Fitting a nanobody to a stress-response A/B barrel protein

The target was a bacterial stress-response A/B barrel domain-containing protein: MKTLKKIFFIATLFAFVSCNNTKPAGYYHVLLLEYDVNTPQTEMINDILHFKDISDVLDVAIGKIESNERNTITNFGYSIVLTFKDKQGLDNYLKHPYHIKTYNKYKPLIKAMYTADFEPLKMN

The starting nanobody, numbered sequentially along its chain, was: QVQLVETGGGLVQAGGSLRLSCAASGSVSSVERMGWFRQAPGKEREFVATIDKDGDSTYYADSVKGRFTISRDNGKNMVYLQMHSLKPEDTAIYYCAALSRRERDPNRFNGYWGQGTQVTVSS

The predicted pose of the binder on its target:
């Protein structure tokens, strides 16, 4: 469930407004990134967060990977999670000019990038 | 190992032009993407321009688009940044950067930087 608090404030007046429900995420695009220490990190993070301005993108999260006893992927600096309605939404995002520009801007600094794309499984 | 050396920096008046050069040496056959970055005092290093190994794809920061041109001479292992219509805001140390592919892990790269060249644009 994405950030109900932000939508809850707008929609609380008349519980009526089902059209303010967040669209359920039907497809996930997960990335692990290692990039050069000289990367302009504040600028890069802000550029990535603006992926949520692309209409097919339901949500964007980026975080510094925590060091703890459960983490076995300590060589990466950041993880990114993007969500979409379906796989077509991911495909549209990948072709979007803003995504292409951002990727090519930072590609010279990306030392490693691993991705996992999936549709959530349903239990019966 | 890849070494990168920038040249062509200097002092120039606003509206002027400079051409920066980046010479790559060492294990250059594995270099896939090169770019220019800059850092003004007290600021993070910022993206300026990038070019693919084949020279076909170039990208620019919005602040330099239309004024700067990145190009590549693979026969000489050189990357250039032609700068026109320079502004005082372009004053920075300019760094050449490169990524080379690791043979044993195609999804990982080694990153290399030059020592930088100072560009100063006076009003």

None of these binders was made or tested; all structures and binding effects are predictions.

Let's begin with G111I, in CDR3. The starting nanobody had no reliable placement on the target, so Gly111 had no contacts to assign. The change helped predicted binding greatly, and this mutant became the incumbent, the design to beat. Ile111 lay against target Asp36, Leu109, Ile110 and Lys111, probably supplying a hydrophobic anchor where glycine had offered no side chain.

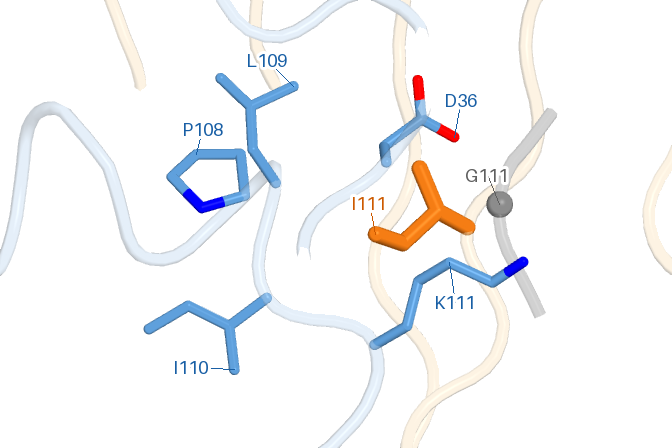
G111I, with the old residue in gray, the new one in orange, and target Asp36, Leu109, Ile110 and Lys111 in blue. In every panel, a dashed line is a polar contact in that particular model; the description keeps to bonds found in a majority of the models.

The next mutant combined R33L in CDR1 with I111F. Arg33 had touched target Pro108, close to the like charge of Lys107, while Ile111 had rested on the patch around target Leu109. Predicted binding was far weaker, and the incumbent stayed. No convincing complex formed. Phenylalanine may have been too bulky, though the loss of the arginine could also have mattered.

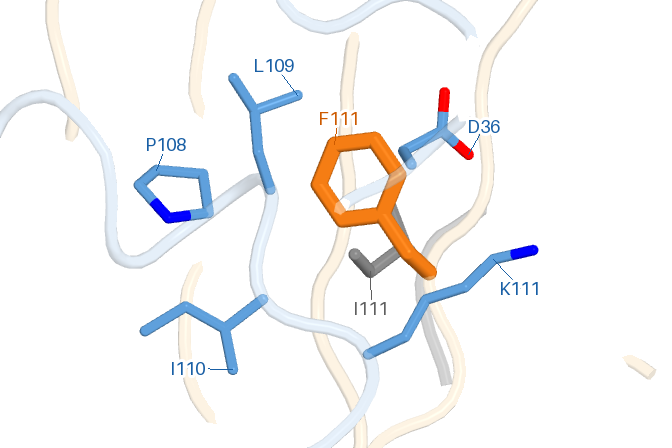
I111F beside target Asp36, Leu109, Ile110 and Lys111.

T50I in CDR2 came with R108K and F109W in CDR3. Thr50 had touched target Pro108, Arg108 had formed a salt bridge with target Glu34, and Phe109 had lain against target Lys111, their backbones hydrogen-bonded. Modelled binding worsened sharply, and the changes were dropped. Without a dependable structure, the contacts could not say which was responsible.

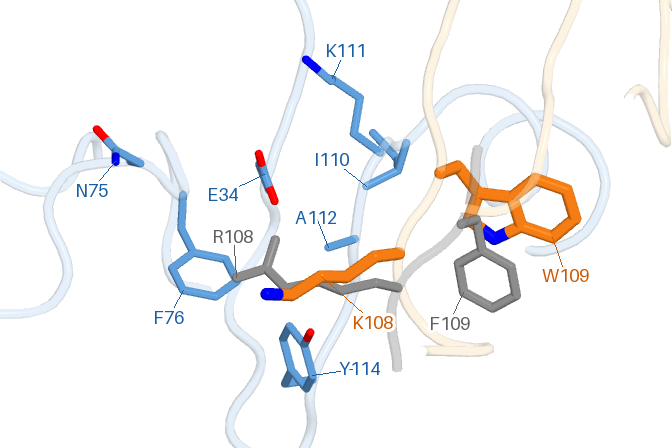
R108K and F109W with target Glu34, Lys111 and Ala112.

Now take F109W paired with D54S, at a CDR2 aspartate that had made no lasting contact. The pair helped predicted binding and was carried forward. Trp109 kept the backbone bond to target Lys111 and reached Lys107, Ile110 and Ala112, while Ser54 stayed off the target. The broader ring may have helped, as may the removal of a charge. Tryptophan was evidently acceptable here, which cast suspicion on T50I or R108K in the previous mutant.

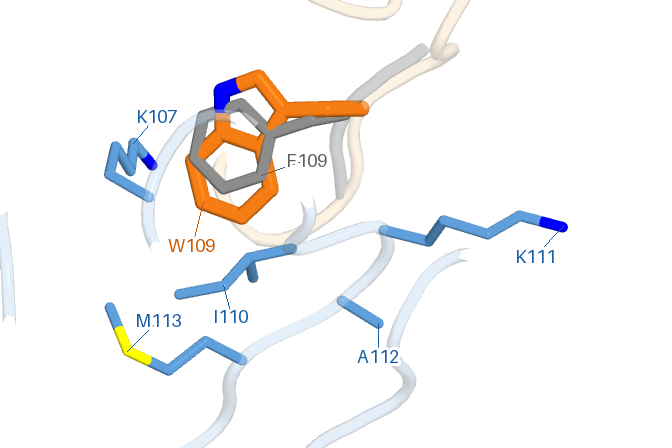
F109W among target Lys107, Ile110, Lys111 and Ala112.

Y59F in CDR2 was evaluated with L99Q and W109Y in CDR3. Tyr59 had touched target Ile100, Lys101 and Asn104, Leu99 had met target Lys107 and Pro108, and Trp109 had made the contacts just described. This mutant was predicted to bind more strongly and became the incumbent. Gln99 hydrogen-bonded to the target backbone at Lys107 and Ile110, something leucine's side chain cannot do. That was a plausible source of the gain, though not isolated, since Phe59 lost target Lys101 and Tyr109 held only target Lys111. Elsewhere, binder Arg33 came near target Lys107, and binder Asn107 lost a hydrogen bond to the backbone of target Met113.

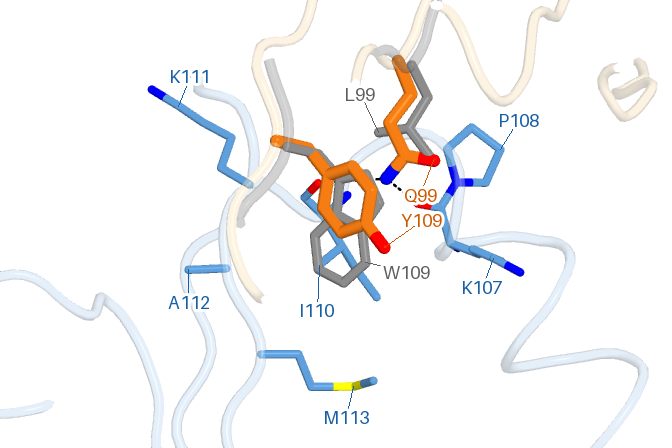
W109Y and L99Q with target Lys107, Pro108, Ile110 and Lys111.

R108A removed the arginine that had paired with target Glu34 and leaned on Ala112. Predicted binding held, and the incumbent was retained. Ala108 only grazed target Lys111 and Ala112, and binder Arg102 now sat near the like charge of that lysine. The salt bridge apparently contributed little overall, perhaps because pairing the charges barely repaid the cost of taking them out of water.

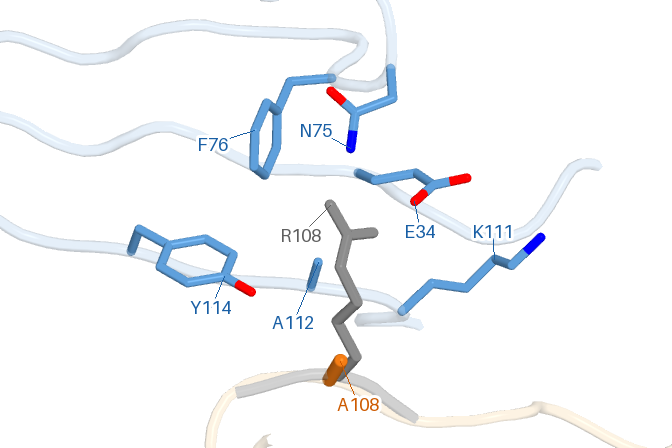
R108A near target Glu34, Lys111 and Ala112.

Consider R33V with F59G. Arg33 had lain against target Lys107 and Pro108, and Phe59 against target Ile100 and Asn104. The pair made little difference to computed binding and was not kept. Val33 preserved the packing without the charge repulsion, whereas Gly59 lost touch with the target. Binder Gln99 gained packing and a hydrogen bond with target Lys107, and binder Asn107 regained its bond to target Met113, so gains and losses may have cancelled.

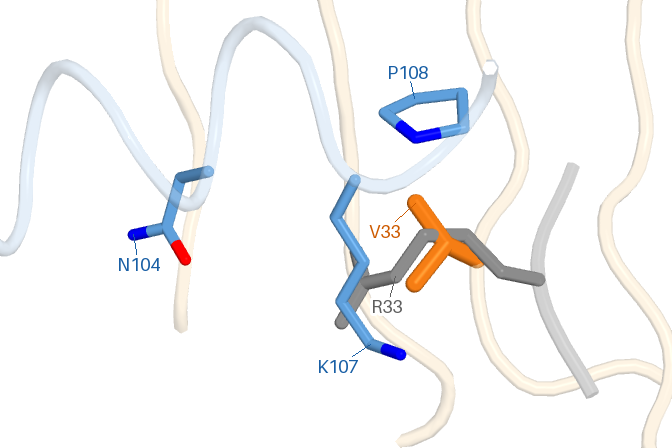
R33V beside target Asn104, Lys107 and Pro108.

V31I was evaluated alone, at a CDR1 valine with no persistent target contact. The mutant was predicted to bind about as strongly as the incumbent, which stayed. Ile31 did not engage the target either, so its extra carbon presumably had nothing to contribute.

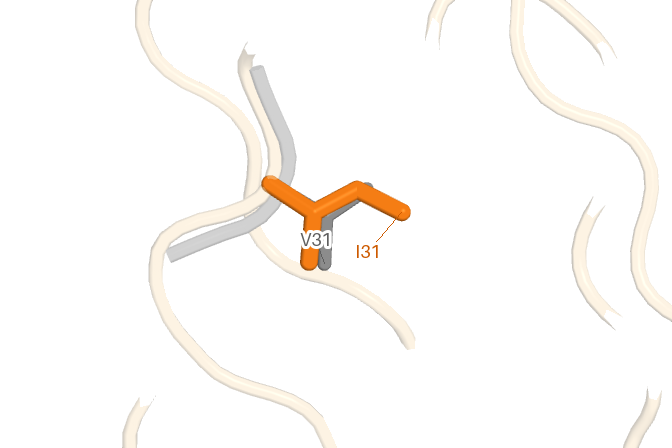
V31I, with no target residue near enough to be drawn.

F59W and I111Y enlarged the side chains that had met target Ile100 and Asn104, and target Asp36, Leu109 and Lys111, respectively. Predicted binding worsened greatly, and both were discarded. The nanobody could no longer be placed with confidence. This echoed the earlier mutant with a ring at binder position 111, although Trp59 might have shared the blame.

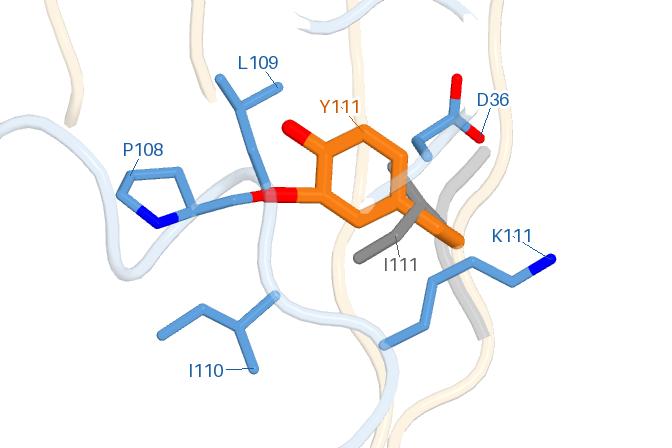
I111Y with target Asp36, Leu109 and Lys111.

Let's turn to Q99W, D105L and N107L, all in CDR3. Gln99 had bonded to the target backbone at Lys107 and Ile110, and Asp105 to target Tyr114. Asn107 had touched that tyrosine and paired its backbone with that of target Met113. The set hurt predicted binding badly and was rejected, with no credible complex to inspect. Replacing polar groups with hydrophobic ones probably cost hydrogen bonds, and tryptophan may not have fitted in glutamine's place.

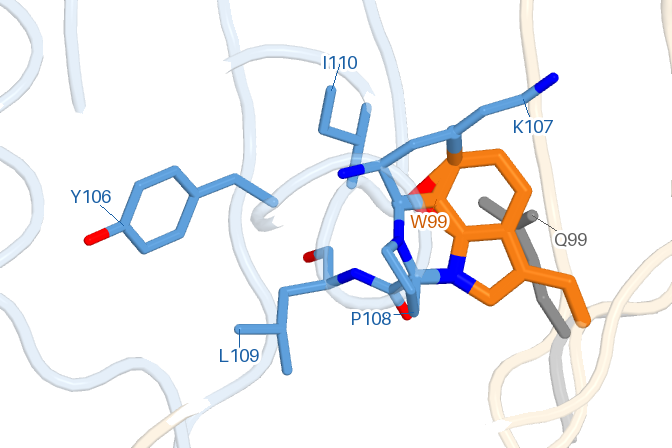
Q99W beside target Lys107, Pro108 and Ile110.

D105Y was evaluated with I111F, replacing the aspartate bonded to target Tyr114 and the isoleucine seated against target Asp36, Leu109 and Lys111. The mutant was expected to bind far more weakly, so the incumbent stood. Again no trustworthy arrangement emerged. Crowding by a ring at binder position 111 was the recurring explanation, but a cost from Tyr105 could not be excluded.

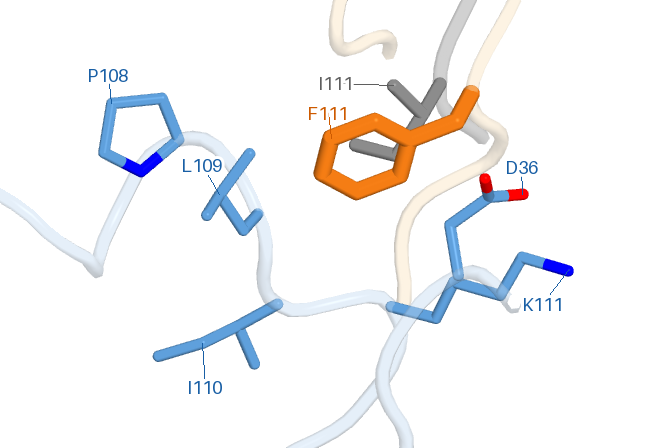
I111F near target Asp36, Leu109 and Lys111.

E32N in CDR1 came with Y109V and N110D in CDR3. Of the old residues, only Tyr109 had steadily engaged the target, at Lys111. Predicted binding improved, and this mutant became the incumbent. Val109 kept both the packing and the backbone bond, while Asn32 and Asp110 made no stable contact. Binder Phe47 gained contact with target Pro108, and binder Phe59 with target Lys105. Binder Gln99 shifted a hydrogen bond from the backbone of target Ile110 to that of Pro108, and binder Asp105 and Asn107 lost their bonds to target Tyr114 and Met113. These exchanges did not clearly explain the gain, though valine's preference for an extended backbone may have suited pairing with the target strand.

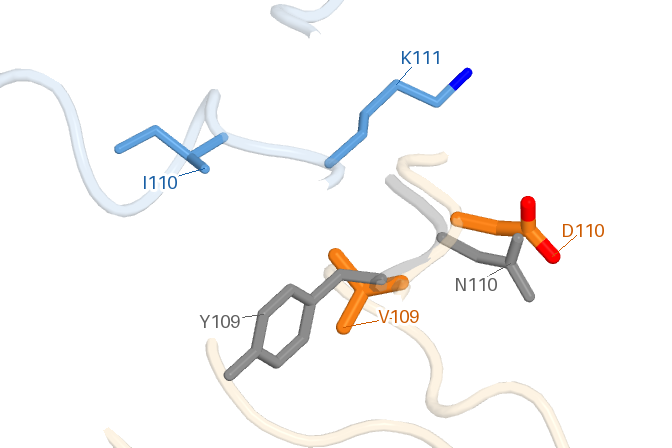
Y109V and N110D beside target Ile110 and Lys111.

Next, take F59Y, V109W and I111W. Phe59 had rested on target Lys101, Asn104 and Lys105, Val109 on target Lys111, and Ile111 on its usual patch. Together the changes hurt modelled binding severely and were dropped. No well-defined complex remained. Tyr59 and Trp109 had both appeared in earlier incumbents, which made the bulk of Trp111 the likeliest cause.

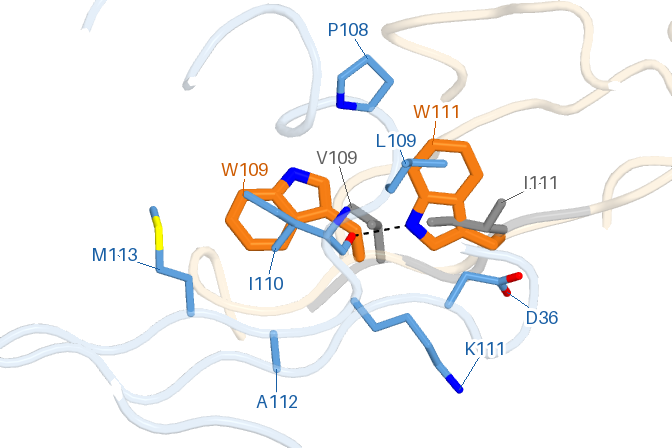
I111W and V109W with target Asp36, Leu109, Lys111 and Ala112.

N107M, R108Y and I111V were evaluated together. Asn107 had touched target Tyr114, Arg108 target Glu34 and Ala112, and Ile111 target Asp36, Leu109 and Lys111. This mutant was predicted to bind more weakly and was set aside. Met107 and Tyr108 preserved the packing, and binder Gln99 recovered its bond to target Ile110, but the salt bridge went and Val111 reached only target Asp36. Since R108A had shown the bridge to be dispensable earlier, the shorter side chain at 111 seemed the better suspect.

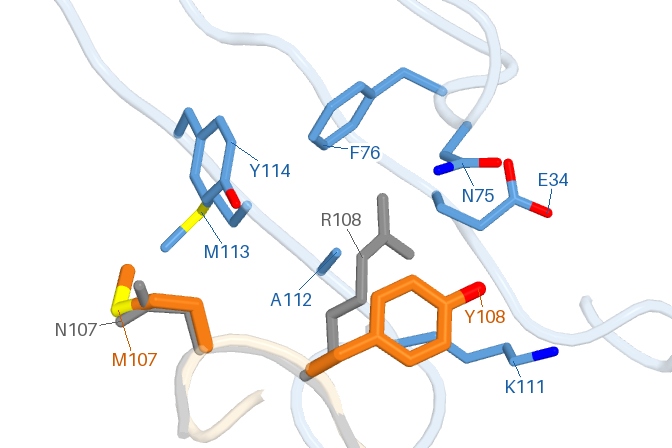
R108Y and N107M near target Glu34, Ala112 and Tyr114.

F59S, R108N and I111M replaced the ring on the target helix, the partner of target Glu34 and the anchor beside target Leu109. Computed binding worsened markedly, and the incumbent remained. There was no reliable structure to examine. Because earlier mutants had tolerated truncation at binder positions 59 and 108, the long, flexible methionine may have been a poor substitute for isoleucine, though the losses could also have added up.

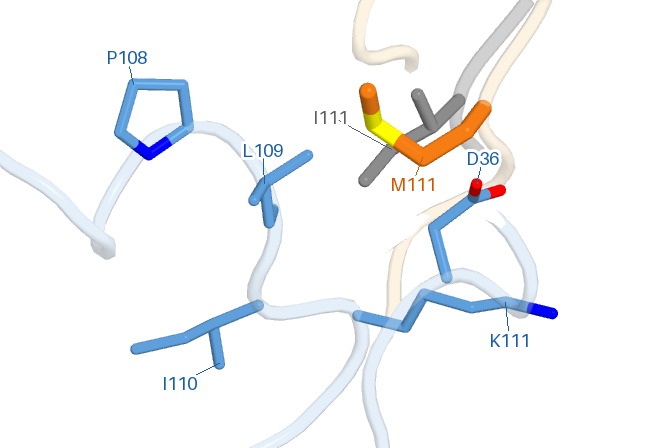
I111M beside target Asp36, Leu109 and Lys111.

The best design was therefore the mutant that introduced E32N, Y109V and N110D. Relative to the start it carried E32N, D54S, Y59F, L99Q, F109V, N110D and G111I, and it was predicted to bind far better, with a confidently modelled interface.

Its sequence was: QVQLVETGGGLVQAGGSLRLSCAASGSVSSVNRMGWFRQAPGKEREFVATIDKSGDSTFYADSVKGRFTISRDNGKNMVYLQMHSLKPEDTAIYYCAAQSRRERDPNRVDIYWGQGTQVTVSS

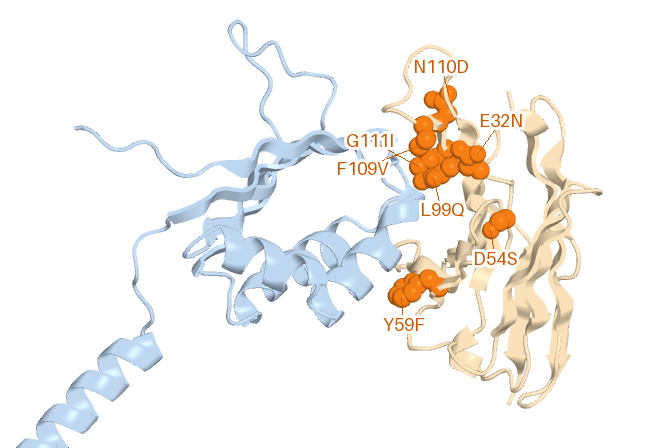
The whole final complex, with the target in pale blue, the binder in pale orange and side chains that differ from the start as orange spheres.

Taken together, the predictions favored a binder that gripped target residues Lys107 to Ala112, where a helix gives way to a strand. In CDR3 that meant a branched, medium-sized hydrophobe, isoleucine, at 111, and glutamine at 99 to hydrogen-bond with the target backbone. Binder position 109 paired its backbone with target Lys111 and accepted either aromatic rings or valine. Around this core, binder Arg33, Phe37, Phe47 and Thr50 surrounded target Pro108, and binder Phe59 lay along the helix. The framework also set Trp113 against target Asp36, Asn38 and Leu109, Glu44 against the target backbone at Gln41 and Thr42, and Asp62 in a salt bridge with target Lys101, although none of these was varied.

The predictions were tolerant at binder position 31 and, in some combinations, at 33, 59 and 108. They argued mainly against disturbing Ile111: every mutant that replaced it with an aromatic ring or methionine fared far worse, and the one with valine fared worse, though always alongside other changes. They also disfavored making the polar CDR3 positions 99, 105 and 107 hydrophobic all at once.